# Side-chain recognition between a nanobody and a DUF397 protein

A protein surface that mixes hydrocarbon, charge and exposed backbone poses a double problem. A partner must fit the nonpolar parts closely enough to displace water, yet compensate the polar groups it covers for the hydrogen bonds they lose. The site examined here, on a DUF397 domain-containing protein from Amycolatopsis, was such a surface, built mainly from helices, with neighbouring strands and loops.

The target sequence, possibly one domain of the protein, was: MTTSPPRFADHEFRKAARSEPKQNCVRVARRDGWVEVRDDKLQGRPEYATRALRLTEADFDDYQMAVREGRQQVGHSLETVRRDSDGMYVFRHRDVPSIELEFTFDEVNAFLDGVVKGEFDLSAYAAA

The starting binder, a nanobody of 112 residues, was: EVQLVESGGGLVQAGGSLRLSCVASGITLKNNYMAWYRQPPGNERDWVATIFTGYKGYADSVKGRFTVSRDNAKNTLYLQMNSLEPEDTATYYCWDVFLKIWGQGTLVTVSS

A model of the two together, with the target as the first chain:
């Protein structure tokens, strides 16, 4: 694992296969021990890269296992929580809580479907 | 008020079967991110099974023996447990992951 995240090219970002609508999805790139999570809705804007979440592959894989086990997400490096005030789902890094990505239920649902199907596992990126 | 209520636990001999139910009130379970956990006597809660839309996941110790399912018309989550072993003895809980709601649990005792 490198000591800092690489710069990911746009083509390295994947979305869940279930994310058919072009206007919504969680985008995930992974390489060299690092993962970056972006909001597809910000594509073409400066915020696409600056409002991105960055974490190690190990931490991301721990998050993915927690999803598969139906465990509470608070306390992991990548957190996904439902905001009670409007029902939106917030992705954030526990240690950098000033950066939040906001998604609807349908956007999160598609992303989690990808997680449980292994679409964001390291092997999926090596095969692409 | 949102509640999850488990039932169907009891005493069963090894090799037997039980079907647990988790009835929700105050919410609709359709497509909710749900799991079954179990707490053996004197131990921590262990993950058993997860159901999410069309996904079903199982702990290695229960694969092929347990099946999670959902009946949306009855607003009920099920756990079918077959080929039970003494190691399956535990209090079983249903859990709504995003709403952070546990049921009160139902005790399963598997005698040898």
């Amino acid at each position: 694992m490198t000591t800092s995240p690489p710069r990911f090219a746009d083509h390295e970002f994947r979305k869940a296969a279930r994310s058919e609508p072009k206007q919504n999805c969680v985008r995930v790139a992974r390489r060299d021990g690092w993962v970056e999570v972006r909001d597809d809705k910000l594509q073409g804007r400066p915020e696409y890269a600056t409002r991105a979440l960055r974490l190690t592959e190990a931490d991301f894989d721990d998050y993915q296992m927690a999803v598969r086990e139906g465990r509470q997400q608070v306390g992991h490096s990548l957190e996904t929580v439902r905001r009670d005030s409007d029902g939106m789902y917030v992705f954030r890094h526990r240690d950098v809580p000033s950066i939040e990505l906001e998604f609807t239920f349908d956007e999160v649902n598609a992303f989690l479907d990808g997680v449980v199907k292994g679409e964001f596992d390291l092997s999926a990126y090596a095969a692409a | 008020e949102v509640q999850l209520v488990e039932s169907g636990g009891g005493l069963v001999q090894a090799g037997g079967s039980l079907r647990l139910s988790c009835v929700a009130s105050g919410i609709t379970l359709k497509n909710n991110y749900m799991a079954w956990y179990r707490q053996p006597p004197g131990n921590e809660r262990d993950w058993v099974a997860t159901i999410f839309t069309g996904y079903k996941g199982y702990a290695d110790s229960v694969k092929g023996r347990f099946t999670v399912s959902r009946d949306n018309a009855k607003n009920t989550l099920y756990l079918q447990m077959n080929s039970l072993e003494p190691e399956d003895t535990a209090t079983y809980y249903c859990w709504d992951v995003f709403l952070k709601i546990w049921g009160q649990g139902t005790l399963v005792t598997v005698s040898s």

All structures and binding effects described here were computed, and none was measured. Residues are numbered sequentially along each chain, without an antibody numbering scheme.

In the starting model, all three of the nanobody's binding loops (CDR1, CDR2 and CDR3) met the target. Binder Tyr33, Thr50 and Trp95, with framework Tyr37 and Trp47, hydrogen-bonded to the target backbone between Val67 and Gly70, while binder Phe52 and Phe98 lay against target Leu112.

## F52Y + Y55H + K100R

Relative to the starting design, F52Y + Y55H + K100R made the nanobody a much poorer predicted binder. In CDR2, Phe52 had rested on target Asn109 and Leu112, and Tyr55 on target Val116; in CDR3, Lys100 had touched target Gln72. The variant could not be placed reliably on the target. Added polarity beside leucine and valine may have been costly, but the three effects could not be separated. The starting design was retained.

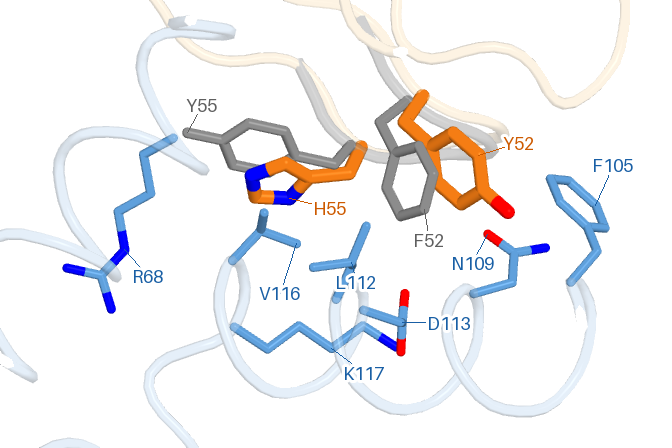
F52Y and Y55H are overlaid on the earlier pose near target Asn109, Leu112 and Val116, with old side chains gray, new ones orange and target residues blue. The close-ups each come from a single predicted structure, whose polar contacts are dashed; the description keeps to bonds found in a majority of the models.

## F52Y + F98T

F52Y + F98T was predicted to make the nanobody bind far worse. Phe98 in CDR3 had spanned target Thr80, Tyr89, Val108 and Leu112, bridging a strand and a helix. Threonine was probably too short to do the same, although the new hydroxyl at binder position 52 could also have contributed. No dependable model of the complex emerged, and neither substitution was kept.

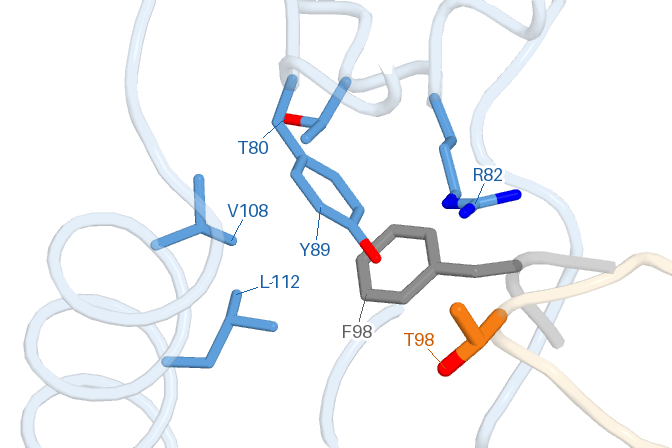
F98T is overlaid on the earlier pose among target Thr80, Tyr89, Val108 and Leu112.

## V97L + F98P

Under V97L + F98P, the predicted affinity moved sharply downward. Binder Val97 had sat against target Gly70, and leucine added bulk there. Proline removed both the ring and the backbone NH of binder Phe98, and may have distorted CDR3. The binding geometry was too uncertain to test that idea, and the pair was dropped.

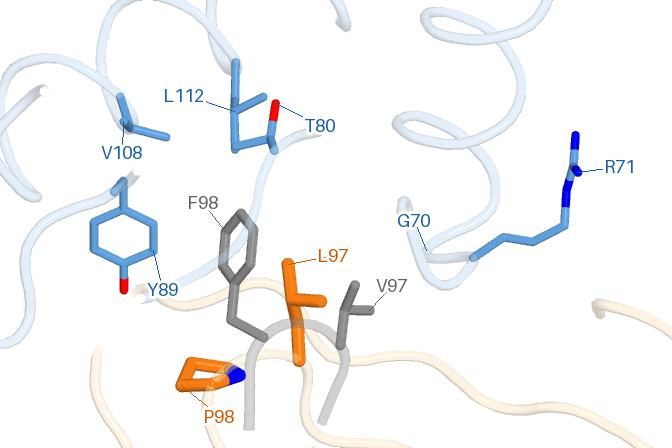
V97L and F98P are overlaid on the earlier pose beside target Gly70, Tyr89 and Leu112.

## Y55D + F98Q

Compared with the starting design, Y55D + F98Q gave a far poorer binder in the prediction. Aromatic rings gave way to a carboxylate where the binder had met target Val116, and to an amide where it had met target Val108 and Leu112. Such groups shed water reluctantly, and hydrocarbon presumably offered little in return. The variant had no trustworthy placement and was set aside.

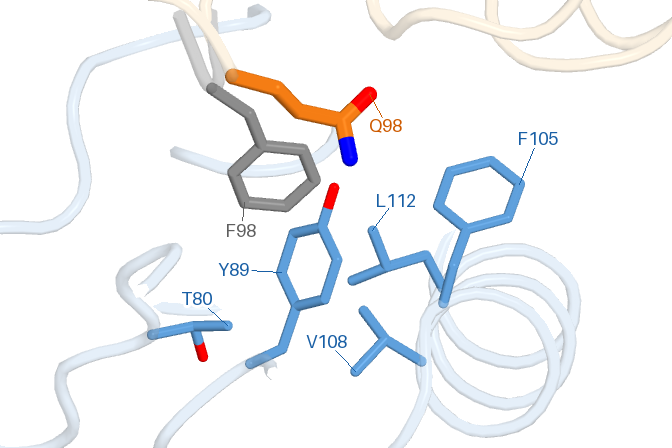
F98Q is overlaid on the earlier pose near target Tyr89, Phe105, Val108 and Leu112.

## Y33L + T53H + K100G

Y33L + T53H + K100G made the nanobody bind far better, as modelled. Tyr33 in CDR1 had hydrogen-bonded to the backbone of target Val67 and pressed on that residue, Gly70 and Leu112; leucine only grazed them. Binder His53 preserved threonine's hydrogen bond to target Asn109 and also reached target Arg18 and Asp113. Binder Gly100 gave up the lysine's contact with target Gln72.

Elsewhere, the backbone of binder Asn31 gained a hydrogen bond to target Asn109, and binder Phe98 met target Phe105. The longer histidine and a resettling of the loops may both have helped, but no substitution could be credited alone. This variant became the best design so far.

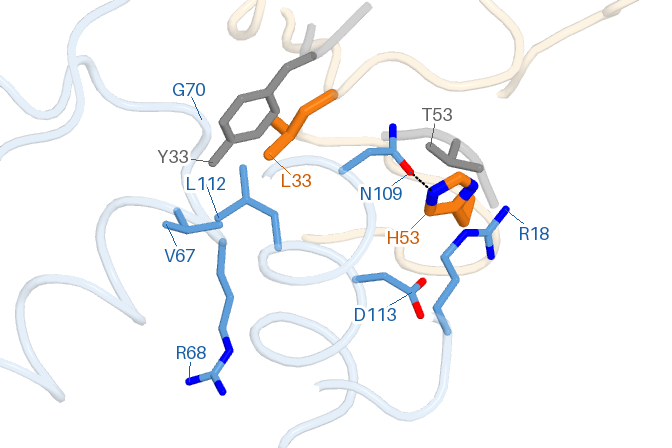
Y33L and T53H are shown with target Arg18, Val67, Gly70, Asn109, Leu112 and Asp113.

## T50A + Y55F

With T50A + Y55F, the computed affinity fell steeply. Both CDR2 substitutions removed a hydroxyl. Binder Thr50 had hydrogen-bonded to the backbone of target Arg68, Glu69 and Gly70, whereas alanine merely rested on Glu69. Binder Phe55 stayed against target Arg68 and Val116 but lacked the bond that tyrosine had by now formed to the Arg68 backbone. Lost hydrogen bonding was a plausible cause, apparently not offset by closer contact between binder Leu33 and target Gly70. The pair was not adopted.

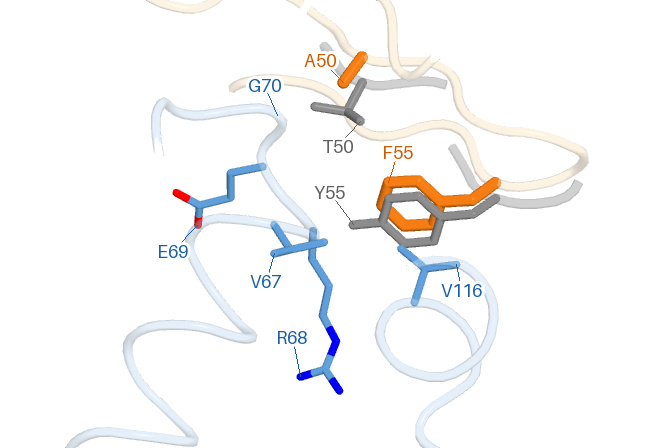
T50A and Y55F are shown beside target Arg68, Glu69, Gly70 and Val116.

## V97H + F98L

Relative to the best design so far, V97H + F98L made the nanobody a poorer predicted binder. Binder His97 touched target Gln73 instead of Gly70. Binder Leu98 still met target Tyr89, Phe105 and Leu112, exchanging Asn109 for Val108, but its backbone lacked the hydrogen bond that Phe98 had made to target Tyr89. Binder His53 also switched its hydrogen bond from target Asn109 to Asp113. Leucine thus seemed to preserve much of the nonpolar contact in a somewhat altered fit. Neither substitution was kept.

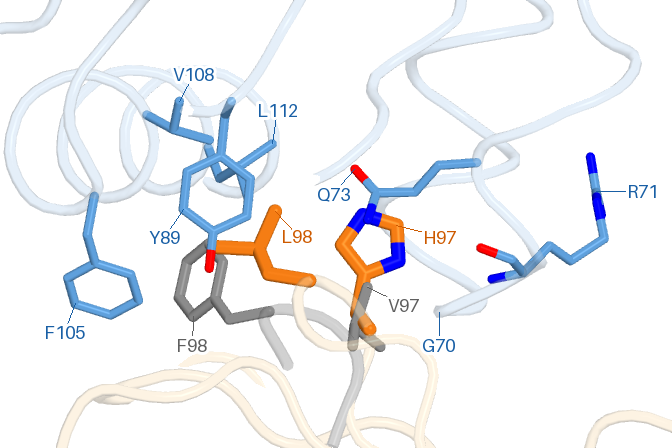
V97H and F98L are shown among target Gly70, Gln73, Tyr89, Phe105 and Leu112.

## L33I + L99G

L33I + L99G was computed to make binding much worse. Binder Ile33 settled against target Leu112, while glycine lost the contact between binder Leu99 and target Arg82. Binder Phe98 left target Phe105 and picked up target Gln73 and Thr80. Glycine may have loosened CDR3, or the differently branched isoleucine may have shifted the packing. The variant was discarded.

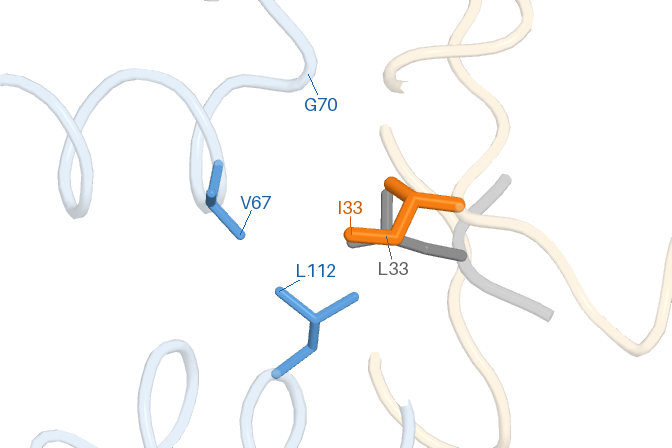
L33I is shown with target Val67, Gly70 and Leu112.

## N31Y + N32K + F98K

Under N31Y + N32K + F98K, the expected affinity dropped a long way. In CDR1, the Asn31 backbone had bonded to target Asn109, and Asn32 had brushed target Phe105. Lysine at binder position 98 would have brought charge into a largely nonpolar patch, a likely penalty, though no reliable structure was available to show it. None of the three was carried forward.

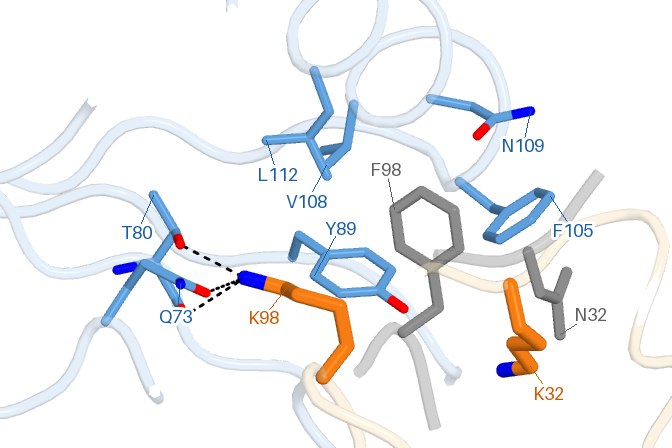
N32K and F98K are shown near target Tyr89, Phe105, Asn109 and Leu112.

## L33I + T50F + Y55F

Against the best design so far, L33I + T50F + Y55F yielded a far weaker predicted binder. Phenylalanine at binder position 50 could not reproduce threonine's hydrogen bonds to the target backbone from Arg68 to Gly70, and may have crowded it. With the complex poorly defined, the parts played by binder Ile33 and Phe55 remained unknown. The combination was dropped.

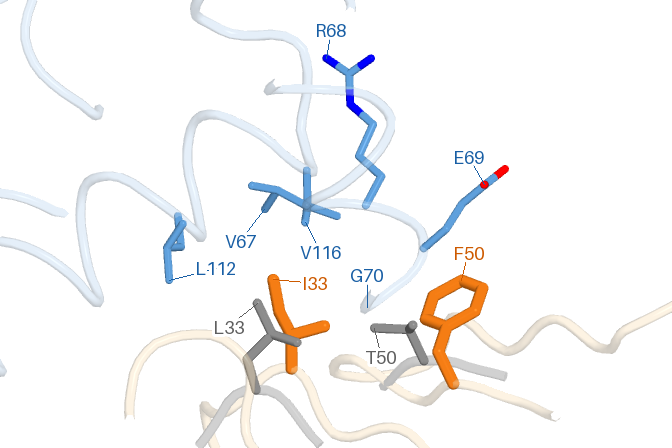
T50F and L33I are shown beside target Val67, Arg68, Glu69, Gly70 and Leu112.

## N32D + F52W

N32D + F52W made the nanobody bind far worse in the prediction. Binder Phe52 had fitted along a helix, against target Asn109, Leu112, Asp113 and Val116. An indole may have been too large there, or binder Asp32 may have been unwelcome near target Phe105. The variant found no convincing orientation and was not retained.

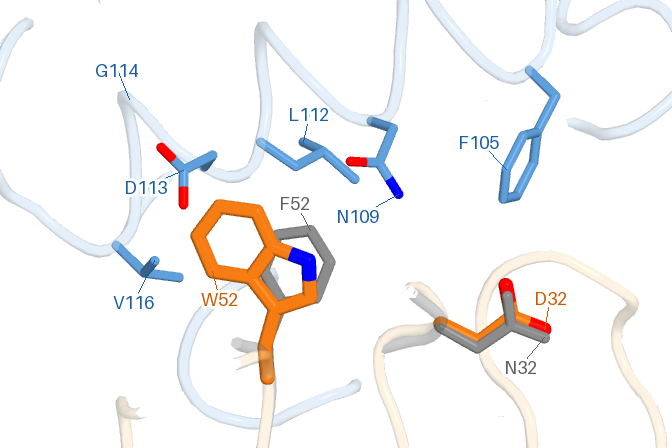
F52W and N32D are overlaid on the earlier pose along target Phe105, Asn109, Leu112, Asp113 and Val116.

## T50Q + W95N + F98T

With T50Q + W95N + F98T, the modelled affinity moved far downward. Trp95 in CDR3 had hydrogen-bonded to the backbone of target Gly70 and leaned on target Gln72. Replacing it along with binder Thr50 and Phe98 probably disturbed backbone recognition and nonpolar packing together, since the new amides, though capable of hydrogen bonding, differed in reach. New contacts could not be assigned, and the variant was set aside.

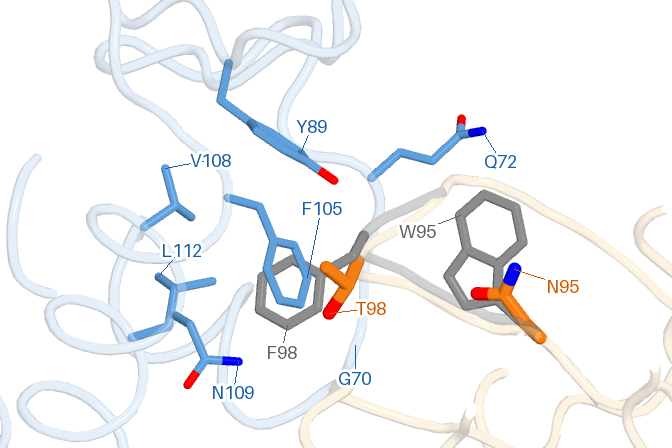
W95N and F98T are overlaid on the earlier pose near target Gly70, Gln72, Tyr89 and Phe105.

## F52I + Y55Q

Relative to the best design so far, F52I + Y55Q produced a much poorer computed binder. The substitutions removed the CDR2 rings that had shared target Val116. Isoleucine remained hydrophobic but lacked a flat face, and glutamine was polar and flexible, so coverage of the helix plausibly suffered. The binding mode was unresolved, and neither change was kept.

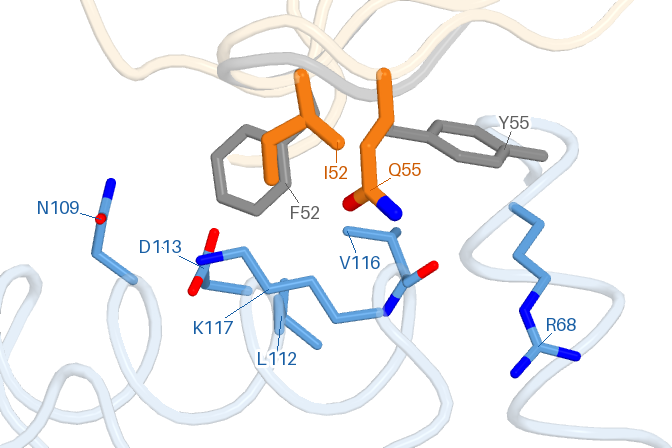
F52I and Y55Q are overlaid on the earlier pose beside target Arg68, Leu112 and Val116.

## T50E + F98S + L99Y

T50E + F98S + L99Y was predicted to weaken binding greatly. Glutamate at binder position 50 would have been a poor partner for backbone carbonyls, and serine could hardly have filled the space of binder Phe98. Whether tyrosine could take over the contact of binder Leu99 with target Arg82 was unclear, as the variant could not be positioned with confidence. It went no further.

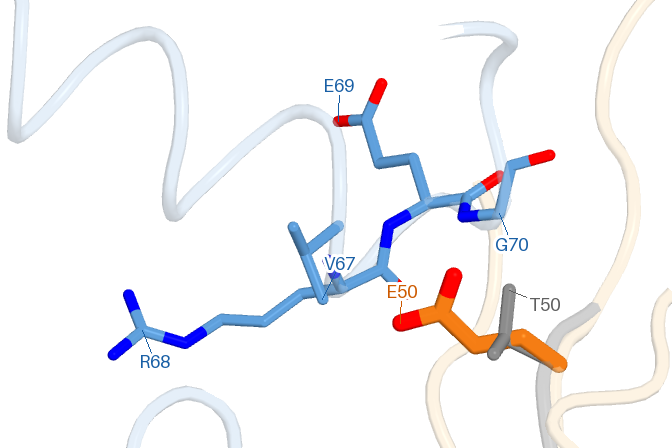
T50E is overlaid on the earlier pose against target Val67, Arg68, Glu69 and Gly70.

## F52Y + Y55S

Under F52Y + Y55S, the predicted affinity declined sharply. Serine kept a hydroxyl at binder position 55 but probably lacked the reach to meet target Arg68 and Val116. As before, a variant carrying Tyr52 gave no dependable complex, which cast suspicion on that substitution without isolating it. The best design so far was unchanged.

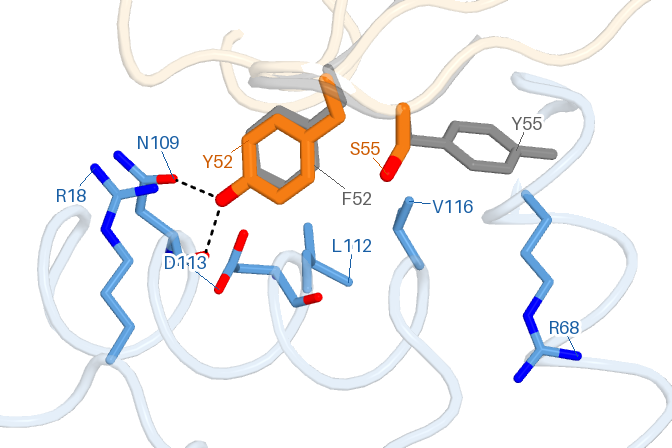
F52Y and Y55S are shown with target Arg68, Asn109, Leu112, Asp113 and Val116.

## L33I + Y55E + F98L

Compared with the best design so far, L33I + Y55E + F98L made a far poorer predicted binder. Binder Ile33 and Leu98 had each appeared in a weaker variant that still had a defined interface. Here, joined by a carboxylate in place of the ring on target Val116, they gave no reliable arrangement. Several penalties may have accumulated, and the variant was discarded.

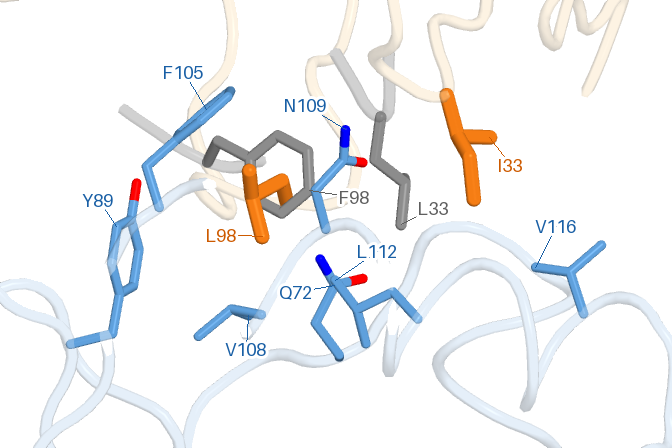
F98L and L33I are shown among target Tyr89, Phe105, Val108 and Leu112.

## Y55F + V97Y

Y55F + V97Y was predicted to make the nanobody bind better. Where binder Val97 had met only target Gly70, tyrosine extended across target Gly70, Arg71, Gln72 and Leu112, linking loop to helix. Binder Phe55 lost the hydrogen bond to the target Arg68 backbone but remained against Arg68 and Val116.

The broader contact of Tyr97 was the likelier source of the gain, although it was not tested alone. The hydroxyl of binder Tyr55 was dispensable here, suggesting that T50A had been the more damaging half of T50A + Y55F. This variant became the best design so far.

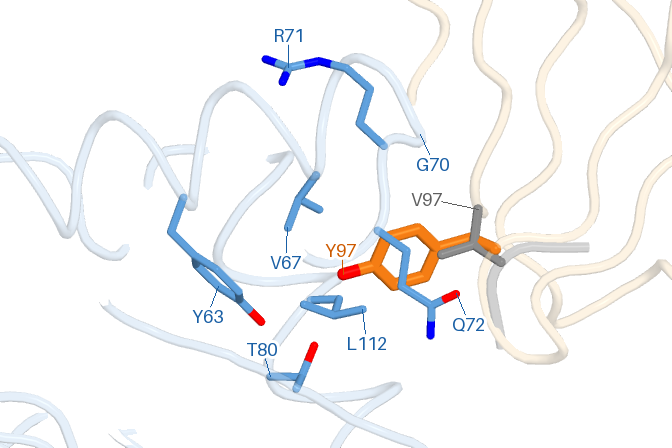
V97Y is shown with target Gly70, Arg71, Gln72 and Leu112.

## N31I + N32Y + F55W

Under N31I + N32Y + F55W, the computed affinity moved upward. In CDR1, Ile31 and Tyr32 both lay against target Phe105, which binder Asn32 had only brushed. The hydrogen bond from binder position 31 to target Asn109 survived, consistent with its use of the binder's main chain. Binder Trp55 kept the contacts with target Arg68 and Val116 and added a hydrogen bond to the Val116 backbone. Better burial of target Phe105, the indole's donor group or both could have explained the gain. All three substitutions were kept.

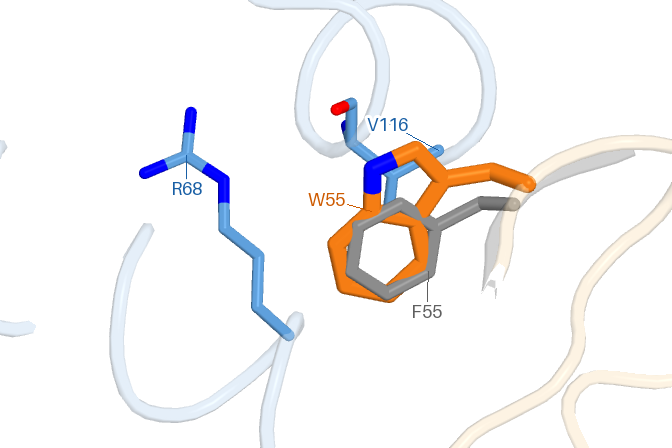
F55W is shown beside target Arg68 and Val116.

## The resulting design

That last variant was the best overall, with the sequence: EVQLVESGGGLVQAGGSLRLSCVASGITLKIYLMAWYRQPPGNERDWVATIFHGWKGYADSVKGRFTVSRDNAKNTLYLQMNSLEPEDTATYYCWDYFLGIWGQGTLVTVSS

It differed from the start by N31I + N32Y + Y33L + T53H + Y55W + V97Y + K100G. It was predicted to bind far better than the starting design, through a confidently modelled interface.

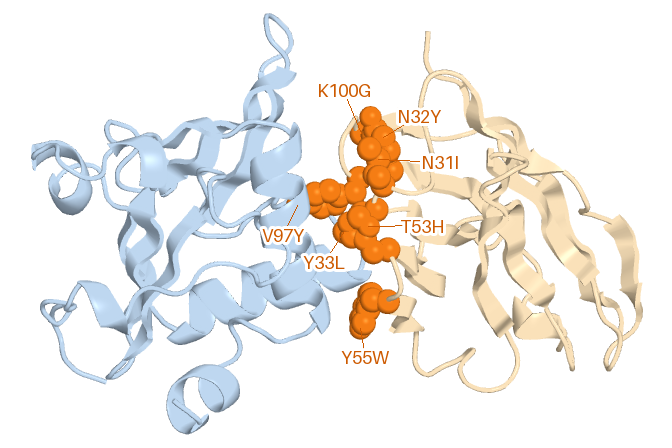
The final complex is shown with the target pale blue, the binder pale orange and the side chains that differ from the start as orange spheres.

## What the target asked of a binder

The predictions favored broad, mostly aromatic side chains along the target helix from Phe105 to Val116. Binder Ile31 and Tyr32 covered target Phe105, binder Phe52 and Phe98 shared target Leu112, and binder Trp55 covered target Val116. Binder Tyr97 bridged to the target loop from Gly70 to Gln72, and binder Leu99 rested on target Arg82.

They also favored neutral hydrogen-bond donors facing the target backbone from Arg68 to Gly70, supplied by binder Thr50 and Trp95 and by the unvaried framework residues Tyr37 and Trp47. Binder His53 appeared to suit the polar edge formed by target Arg18, Asn109 and Asp113.

Every variant that replaced binder Thr50, Phe52, Trp95, Phe98 or Leu99 fared worse in the predictions, as did those with isoleucine at binder position 33, a charge at 32, or histidine or a nonaromatic polar residue at 55. Because substitutions always came in groups, these remained inferred preferences. Together, the predictions favored keeping the central phenylalanines and the small donor at binder position 50 while extending ring contacts around them.